The target is an FeS cluster biogenesis domain-containing protein, from a family that helps cells assemble iron-sulfur clusters. The sequence used here may be a single domain of it.

Target sequence: MSVNISDFAAKQIAKILAGQPGKIALRISVEGGGCSGFSYKYDLVSENKEDDFIIKKDGAVVFIDSISLPFMEGAEIDFVDDLMGQSFQIHNPNARSSCGCGVSFSI

The binder is a minibinder of 81 residues, and its contacts come from two helices and the loop that follows the second.

Starting binder sequence: SRERELRIMRRFIAFSRRVLAERKAEYRRRRAAGEPDADLARFRDDLRGQAELVYNIAARLPYLSSEELDDLRRFVERVLQ

The predicted pose of the binder on its target:
């Protein structure tokens, strides 16, 4: 299983972790429920769990929860800094286009 | 590694089945509460999309047997009834 981090996202994650003593990684997980379907959750954590998928790049450390990893197969973690603000975006090939009949992940 | 990957996939399936079952229960509650047909149809379309996503992920990855995939497909079909 594979998940990638963009250069911009890696820099931002490393910056966030440097500012949070005691936190060693950004954890990404998928949660369900509600009207928005499956969505991503982001947490700063101090330890990994068994079976976590671990990505290290340019000072960034990301843990992906084992239950969540199949949702994210082939995805890229990106960071966007635009007029709406700063946010992580997940480019997920498993998400369908919003043509009115598919499922999409929400943030 | 292969054993770990199967463990991960089975956890994904168990989690996904729980989410889909809870969403179906919520659909039933909204229908019993008399929510408008248009709102119920939209909820059901969203639920269908979620169920199809789960199946497509499981079917695309080479970890489950054909029997396990058939069991998941039948579960998905029941959720959408």
């Amino acid at each position: 299983m594979s998940v990638n981090i963009s250069d911009f996202a890696a820099k931002q994650i490393a910056k966030i972790l440097a500012g949070q003593p005691g936190k060693i990684a950004l954890r990404i997980s998928v949660e369900g429920g509600g009207c928005s379907g499956f969505s991503y959750k982001y947490d700063l954590v101090s330890e990994n769990k068994e079976d976590d998928f671990i990505i290290k790049k340019d000072g960034a450390v990301v843990f992906i929860d084992s239950i969540s990893l199949p949702f994210m197969e082939g995805a890229e973690i990106d960071f966007v800094d635009d007029l709406m603000g700063q946010s992580f975006q997940i480019h997920n090939p498993n998400a369908r286009s919003s043509c009115g009949c598919g499922v999409s992940f929400s943030i | 590694s292969r054993e770990r990957e199967l463990r991960i996939m089975r956890r994904f399936i168990a989690f996904s089945r729980r989410v889909l079952a809870e969403r179906k229960a919520e659909y039933r509650r909204r229908r019993a509460a008399g929510e408008p047909d248009a709102d119920l149809a939209r909820f059901r379309d969203d639920l269908r999309g979620q169920a199809e996503l789960v199946y497509n992920i499981a079917a695309r990855l080479p970890y489950l047997s054909s029997e396990e995939l058939d069991d998941l497909r039948r579960f998905v079909e029941r959720v959408l009834q």

The site on the target has several characters. Its middle is largely nonpolar: F38 on a strand, beside the small glycines G32 and G37, and I67, L69, P70 and F71 on a helix. At one edge lies an acidic loop with E50, D51 and D52. At another are N94 and R96, with I107 near the chain's end.

In the starting model, helix 1 of the binder ran across the middle of this site. Binder F15 and V19 lay against the target's F38, and F12 lay against P70 and F71. Binder R4, R7 and R11 formed salt bridges with the target's D51. Helix 2 added L53 against N94, V54 against F38, and I57 against P70, F71 and N94.

All structures and all effects on binding described here were computed by a prediction model, and none was measured in a laboratory. Each step tried one edit, or a few together, on the current lead, meaning the best design so far. The headings name the edits, so a reader can pause there and guess.

**Step 1: I8M/R23M/R60K**

After I8M/R23M/R60K, the binder was predicted to hold on to the target more tightly than the starting design did, so all three edits were carried forward. On helix 1, I8 had touched the target's S66 and P70, while M8 touched L69 and P70. R23 had hydrogen-bonded to the backbone of G34, and M23 instead lay against G37. On helix 2, R60 gave up a hydrogen bond to N94, and K60 only grazed that residue. Methionine's long, flexible, nonpolar side chain may suit the surface around L69, but the three edits came together and their shares cannot be separated.

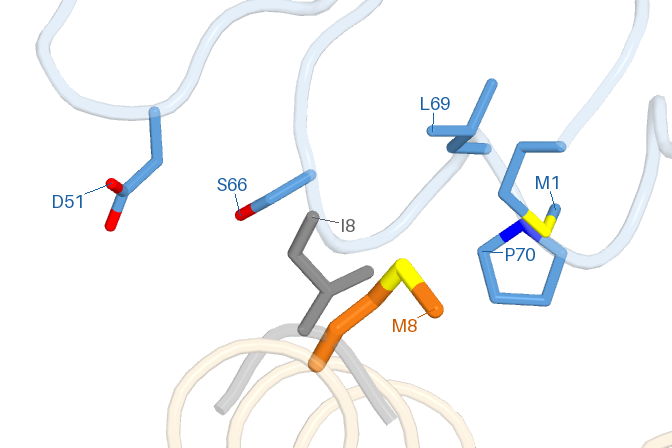
Close-up of I8M, with the old side chain in gray, the new one in orange, and target residues including S66, L69 and P70 in blue. These views use one predicted model apiece and draw its polar contacts as dashes; a bond that most other predictions lack is treated as absent in the text.

**Step 2: I57E**

With I57E, the overall complex was predicted to be far more loosely bound, and the current lead stayed as it was. I57, on helix 2, had rested against the target's P70, F71 and N94. The model gave no trustworthy placement for E57, so its new contacts cannot be read. A likely reason for the drop is that glutamate puts a negative charge where a nonpolar side chain had met a proline and a phenylalanine.

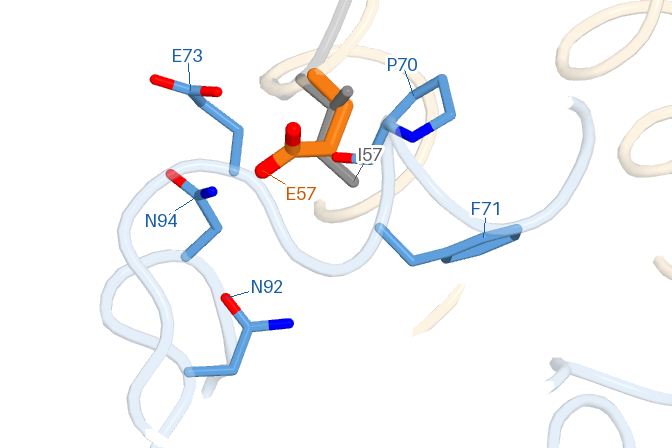
Close-up of I57E, the variant laid onto the earlier design's pose, with target residues P70, F71, E73, N92 and N94.

**Step 3: R11Y**

Against the target, R11Y was predicted to be far worse than the current lead, and it was not kept. In the lead, R11 on helix 1 hydrogen-bonded to the target's S66 and lay along I67. Y11 appeared in a different pose of the binder, touching G32, G37 and F38 and hydrogen-bonding to the backbone of G33 and G37. That is a longer list of contacts, yet the prediction fell sharply. Tyrosine lacks arginine's positive charge and flexibility, which may be why the earlier arrangement was lost.

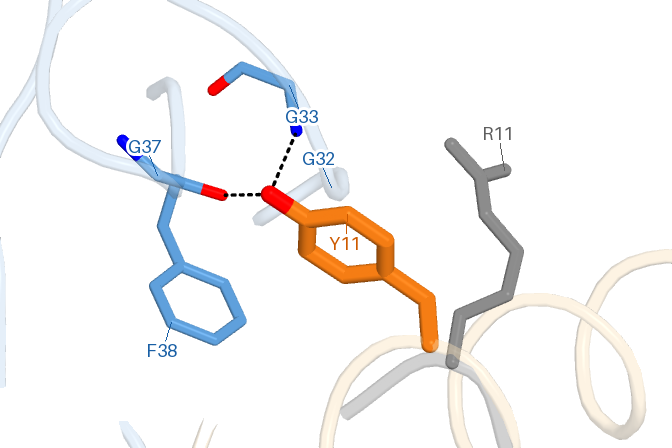
Close-up of R11Y, the old binder laid onto the new pose, with target residues G32, G33, G37 and F38.

**Step 4: F12V/F43V/D45M**

The model's verdict on F12V/F43V/D45M was strongly affinity-reducing, and the lead was unchanged. F12, on helix 1, had covered the target's P70 and F71. On helix 2, F43 had touched C35, and D45 had paired with R96 through both a salt bridge and a hydrogen bond from its own backbone. None of the three new side chains was placed with confidence. Valine is smaller than phenylalanine and methionine carries no charge, so each edit could plausibly have cost something, but the joint result does not say which did.

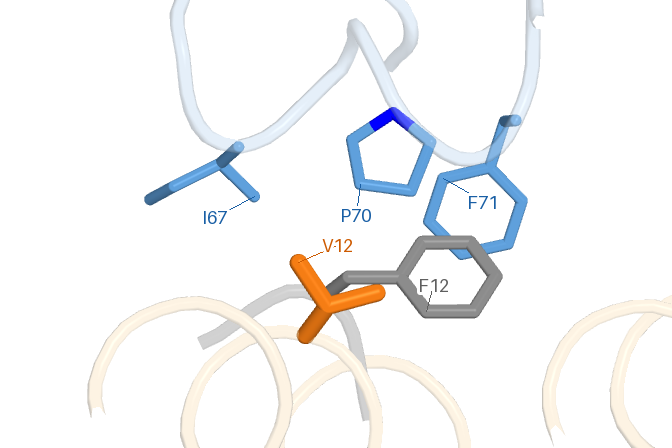
Close-up of F12V, with target residues I67, P70 and F71.

**Step 5: F15Q**

F15Q was predicted to make the binder far less sticky toward the target, and F15 was retained. This helix 1 residue had the broadest nonpolar contact in the lead, reaching the target's V30, E31, F38, I67 and F71. Where Q15 would sit remained uncertain in the model. The inference is simple: glutamine is polar and has no aromatic ring, so it is probably a poor substitute among so many nonpolar neighbors.

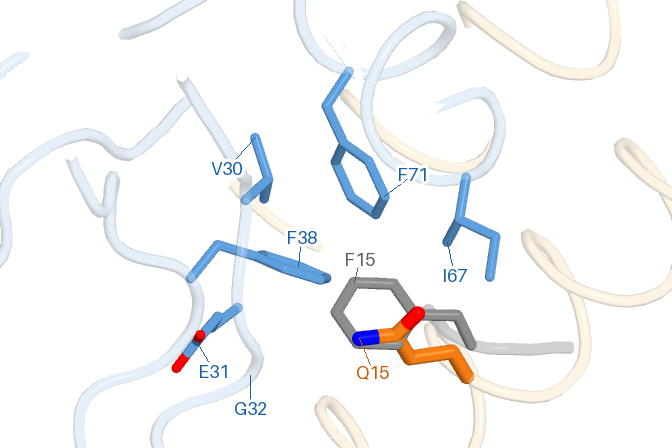
Close-up of F15Q, with target residues V30, E31, G32, F38, I67 and F71.

**Step 6: E26I**

The E26I variant was predicted to show weaker binding than the current lead, so it was set aside. E26 sits toward the far end of helix 1, where it had touched the target's C35. I26 touched G34 instead. Elsewhere, the backbone hydrogen bond from binder D45 to the target's R96 disappeared. Losing the contact with C35 may account for part of the decline, though the contacts alone do not settle it.

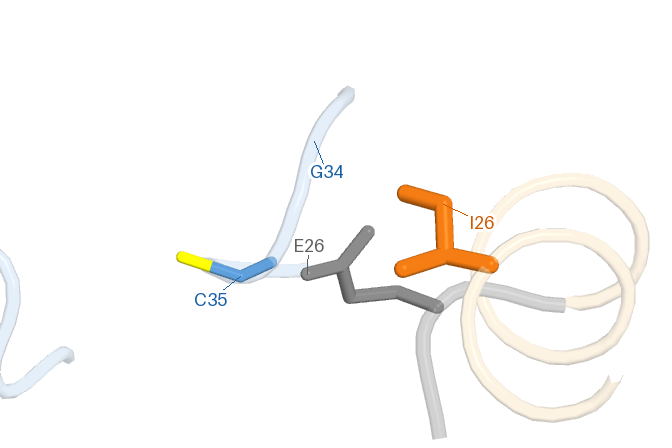
Close-up of E26I, with target residues G34 and C35.

**Step 7: E26K**

After E26K, the binder was predicted to hold on to the target more loosely than the current lead did, and the lead again stood. The same contact between E26 and the target's C35 was at stake, and K26 made no lasting contact to replace it. Two contacts with F38 also vanished: the packing of S16, and the hydrogen bond from Q50 to its backbone. Both replacements tried at position 26 gave up C35, which may be what they had in common.

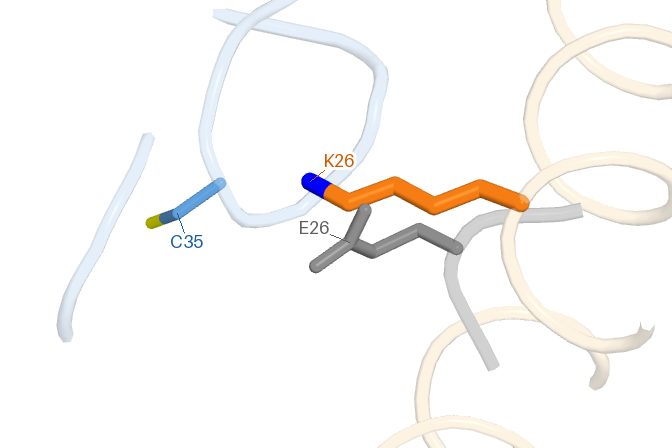
Close-up of E26K, with target residue C35.

**Step 8: V19N**

With V19N, the overall complex was predicted to be far more loosely bound, and V19 stayed. On helix 1, V19 had nestled against the target's G32, G37 and F38. N19 still touched G32, G33 and F38, so the position was not emptied. However, S16 and L20 lost their contacts with F38, and Q50 lost its hydrogen bond to the backbone of S36. Asparagine is polar, and that probably suits the face of a phenylalanine less well than valine does.

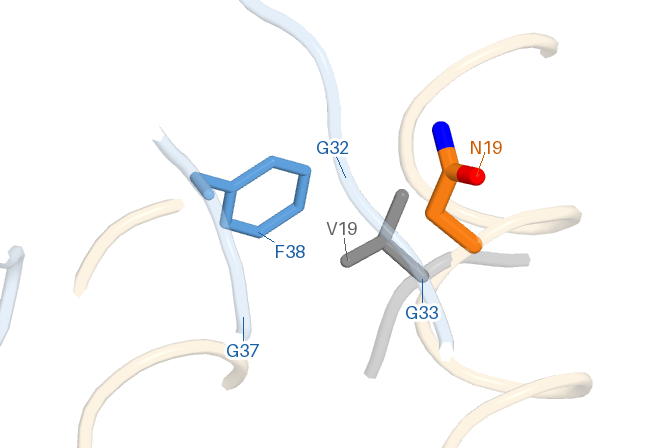
Close-up of V19N, with target residues G32, G33, G37 and F38.

**Step 9: L20V/L53Y/K60Q**

Against the target, L20V/L53Y/K60Q was predicted to be far worse than the current lead, and none of the three edits was adopted. L20 on helix 1 had touched the target's F38. On helix 2, L53 had touched N94 and I107, while K60 had little more than a glancing contact with N94. The model was unsure where any of the new side chains belonged. Tyrosine is much bulkier than leucine and may have crowded position 53, but the bundle leaves the blame undivided.

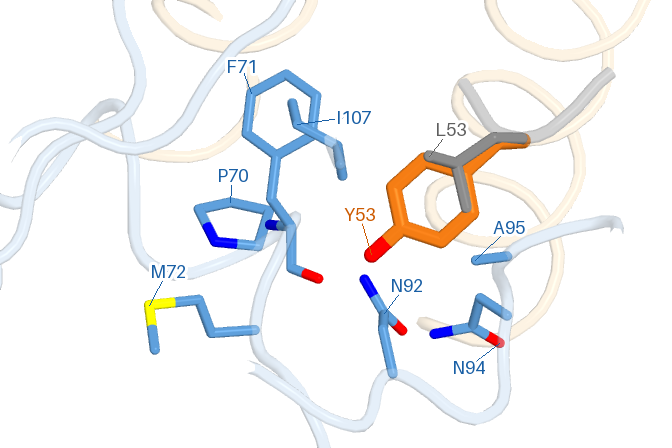
Close-up of L53Y, the variant laid onto the earlier design's pose, with target residues including P70, F71, N94 and I107.

**Step 10: Q50D**

The model's verdict on Q50D was affinity-enhancing, so D50 joined the current lead. Q50, on helix 2, had touched the target's F38 and hydrogen-bonded to the backbone of S36 and F38. D50 kept the contact with F38 but not the hydrogen bonds. Contacts from S16 and L20 to F38 were also lost, as was the backbone hydrogen bond from D45 to R96. The one listed gain was L53 against F105. On balance the contacts do not explain this improvement, and it is best left as an open question.

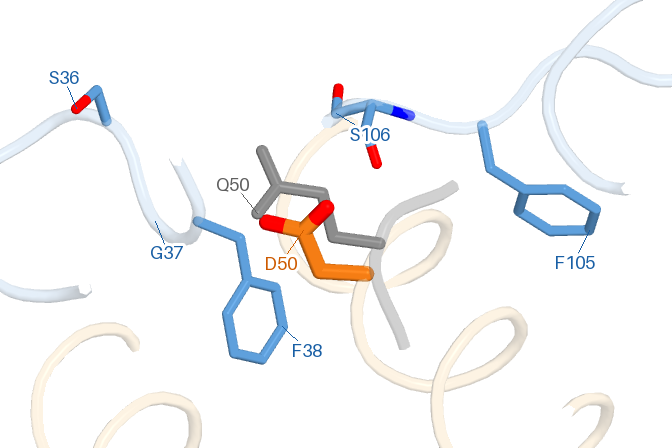
Close-up of Q50D, with target residues S36, G37, F38, F105 and S106.

**Step 11: L53M**

L53M was predicted to make the binder stickier toward the target, and M53 was carried forward. From helix 2, L53 had reached the target's N94, F105 and I107. M53 kept I107 and exchanged the other two for F38 and F71. Nearby, M8 gained a contact with S66, and I57 gained one with N94. Methionine is unbranched and flexible, which may have helped it reach the two phenylalanines. As a lone edit, this result belongs to position 53.

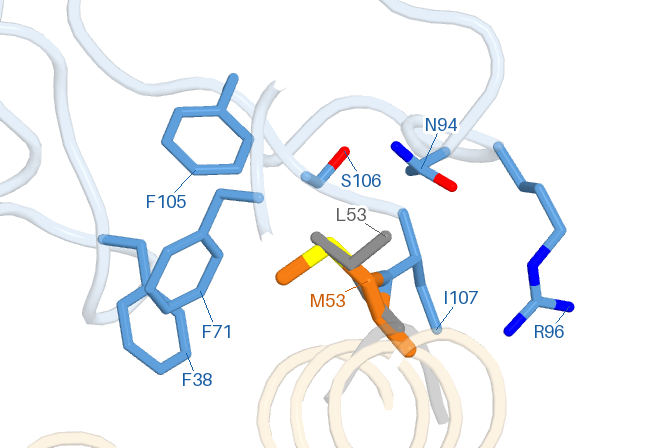
Close-up of L53M, with target residues including F38, F71, N94, F105 and I107.

**Step 12: R7E**

The R7E variant was predicted to show weaker binding than the current lead, and R7 was kept. Near the start of helix 1, R7 had formed a salt bridge with the target's D51. E7 made no stable contact, and the neighboring R4 no longer lay against D51. The probable cause is charge: arginine attracts an aspartate, whereas glutamate repels it.

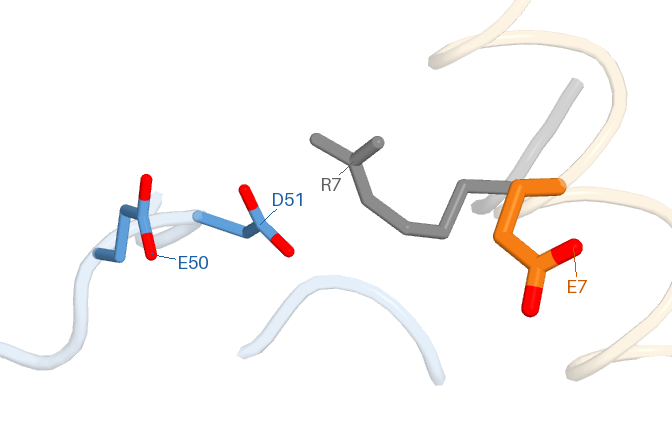
Close-up of R7E, with target residues E50 and D51.

**Step 13: M8I/D50N/M53L**

After M8I/D50N/M53L, the binder was predicted to hold on to the target far more loosely than the current lead did, so the lead did not change. Two of these edits restored the starting design's side chains, while D50N introduced a new one. I8 kept only S66, where M8 had also touched L69 and P70. N50 still touched F38, as D50 had. L53 went back to N94 and F105, giving up F38, F71 and I107, and I57 lost N94. The shorter reach of isoleucine and leucine may have contributed, but D50N cannot be judged from this mixture.

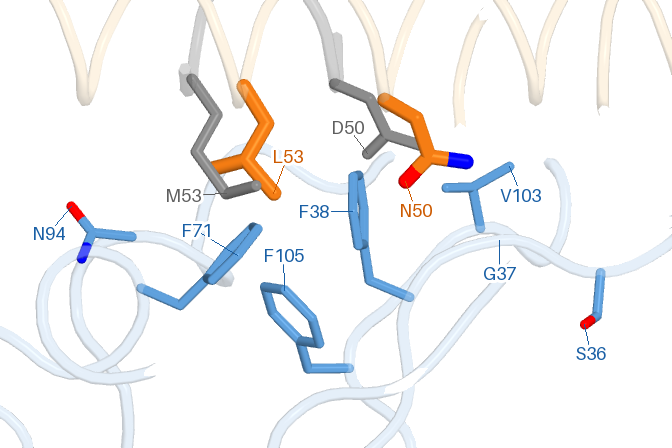
Close-up of M53L and D50N, with target residues including F38, F71, N94 and F105.

**Step 14: M53A/L61W/Y63L**

With M53A/L61W/Y63L, the overall complex was predicted to be far more loosely bound, and the lead was retained. M53 had touched the target's F38, F71 and I107, and A53 held on to none of them. In the loop after helix 2, L61 had touched M1 and P70, while W61 kept only M1. Y63 had merely brushed M1, and L63 did not hold even that. I57 also lost F71 and N94. Alanine's side chain is probably too short to fill the space at position 53, though the two loop edits may have added to the loss.

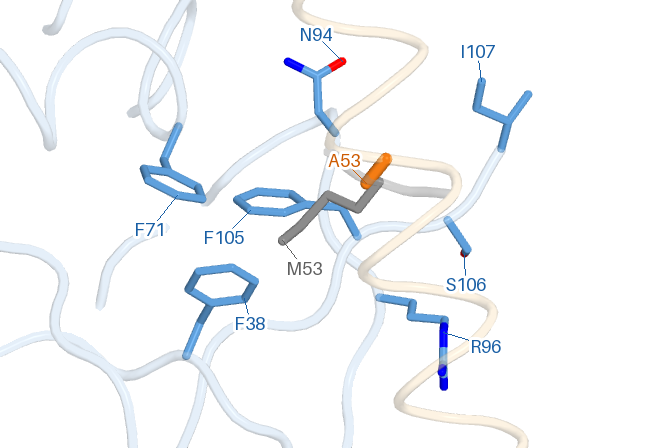
Close-up of M53A, with target residues including F38, F71, N94 and I107.

**Step 15: I57W**

Against the target, I57W was predicted to be far worse than the current lead, and I57 remained. W57 still met the target's F71 and N94 but lost P70. Binder M8 and L61 lost their contacts with P70 as well. Tryptophan is nonpolar enough for this spot, so its much greater size is the likelier problem: it may have pushed neighboring parts of the binder away from P70.

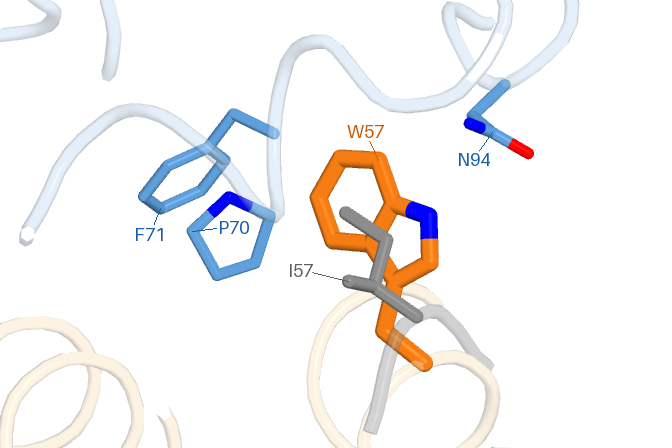
Close-up of I57W, with target residues P70, F71 and N94.

**Step 16: R48L/K60L/L61M**

The model's verdict on R48L/K60L/L61M was strongly affinity-reducing, and the lead stood. Before the change, R48 on helix 2 had no stable contact with the target, K60 barely reached N94, and L61 in the loop touched M1 and P70. The new side chains could not be placed reliably. Two positive charges were removed and L61 was altered at the same time, and the contacts do not show why the predicted loss was so large.

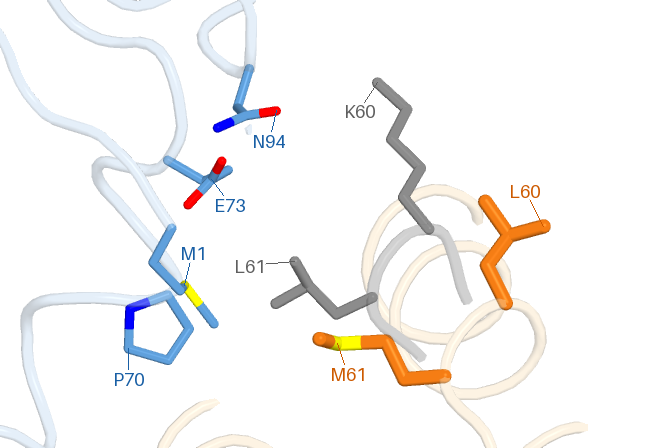
Close-up of L61M and K60L, with target residues M1, P70, E73 and N94.

**Step 17: L20E**

L20E was predicted to make the binder far less sticky toward the target, so L20 was kept. In the current lead this helix 1 residue only skimmed the target's F38, a small contact for so large an effect. The pose of E20 was too uncertain to interpret. Glutamate's charge may be unwelcome at this spot, but the contact with F38 alone hardly accounts for the size of the drop.

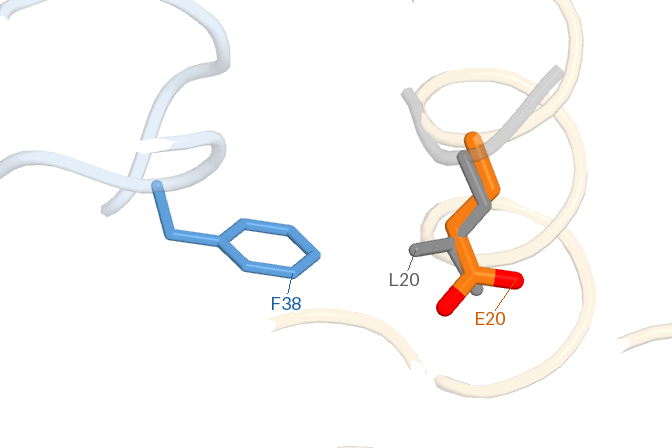
Close-up of L20E, with target residue F38.

**Step 18: R11L/E52R/I57T**

The R11L/E52R/I57T variant was predicted to show far weaker binding than the current lead, and it was not adopted. R11 had formed a salt bridge with the target's D51 and lain along I67. E52, on helix 2, had no stable contact. I57 had covered P70, F71 and N94. No reliable placement emerged for the replacements. Leucine cannot form a salt bridge, and threonine is smaller and more polar than isoleucine, so either edit may have hurt, but their effects remain entangled.

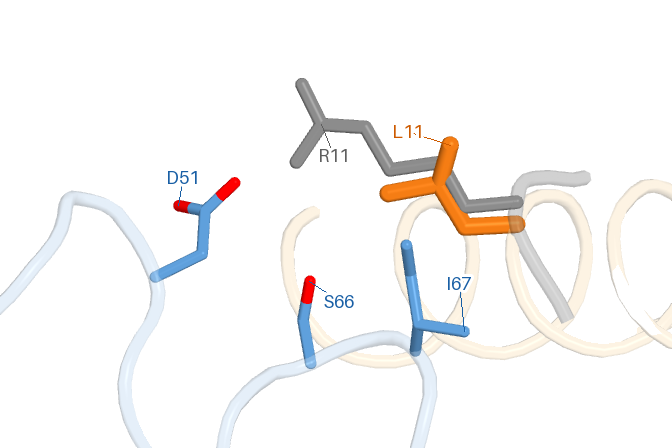
Close-up of R11L, the variant laid onto the earlier design's pose, with target residues D51, S66 and I67.

**Step 19: M8I**

After M8I, the binder was predicted to hold on to the target more loosely than the current lead did, and M8 was kept. I8 still touched the target's S66 and P70 but lost L69. Isoleucine is nonpolar too, so the difference probably lies in the longer, more flexible reach of methionine. Because this edit stood alone, it shows that M8 itself mattered to the prediction in the current lead.

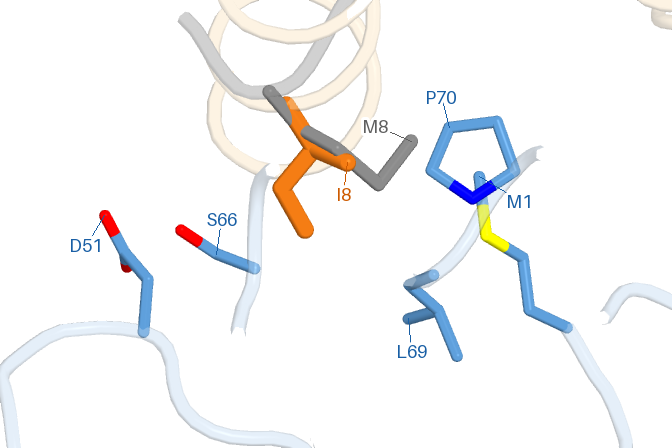
Close-up of M8I, with target residues M1, D51, S66, L69 and P70.

**The best design and what this target wants**

The best design was the lead from step 11, which differs from the starting binder by I8M, R23M, Q50D, L53M and R60K. Its predicted binding was far better than that of the start, and the model was confident in its interface. Whether it binds in reality is unknown.

Best design sequence: SRERELRMMRRFIAFSRRVLAEMKAEYRRRRAAGEPDADLARFRDDLRGDAEMVYNIAAKLPYLSSEELDDLRRFVERVLQ

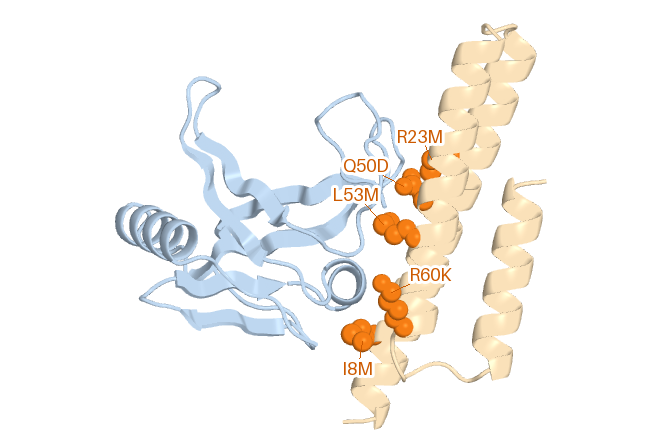
The whole complex of the best design, with the target in pale blue, the binder in pale orange, and the side chains that differ from the start as orange spheres.

The predictions favor a nonpolar core on the binder, matched in size to the target's F38, I67, P70 and F71. Position 15 wants its phenylalanine rather than a polar glutamine, and position 19 favors valine over asparagine. Position 57 favors isoleucine: a charge and a much larger ring were each predicted to be costly there. Position 20 should stay free of negative charge. F12 probably belongs to this core as well, although it was tested only alongside other edits.

Methionine was favored at positions 8 and 53, where a long, flexible, nonpolar side chain reached L69 in one case and F38 and F71 in the other. Tyrosine and alanine at position 53 appeared only in losing combinations, so the case against them is weaker.

Facing the target's D51, the predictions favor positive charge. R7 should not become acidic, and R11 is better left as arginine than changed to tyrosine. Leucine at position 11 is doubtful, having been tried only in a group. At position 26, glutamate was preferred to both isoleucine and lysine.

Some preferences come without a clear reason. Aspartate was favored over glutamine at position 50 despite losing hydrogen bonds, a reminder that counting contacts does not replace testing an edit. The separate contributions of M23 and K60, and of edits at positions 43, 45, 48, 52, 61 and 63, remain unresolved. For this target, the predictions advise keeping the nonpolar center well filled, keeping negative charge away from positions 20 and 57, and placing arginines where the acidic loop can meet them.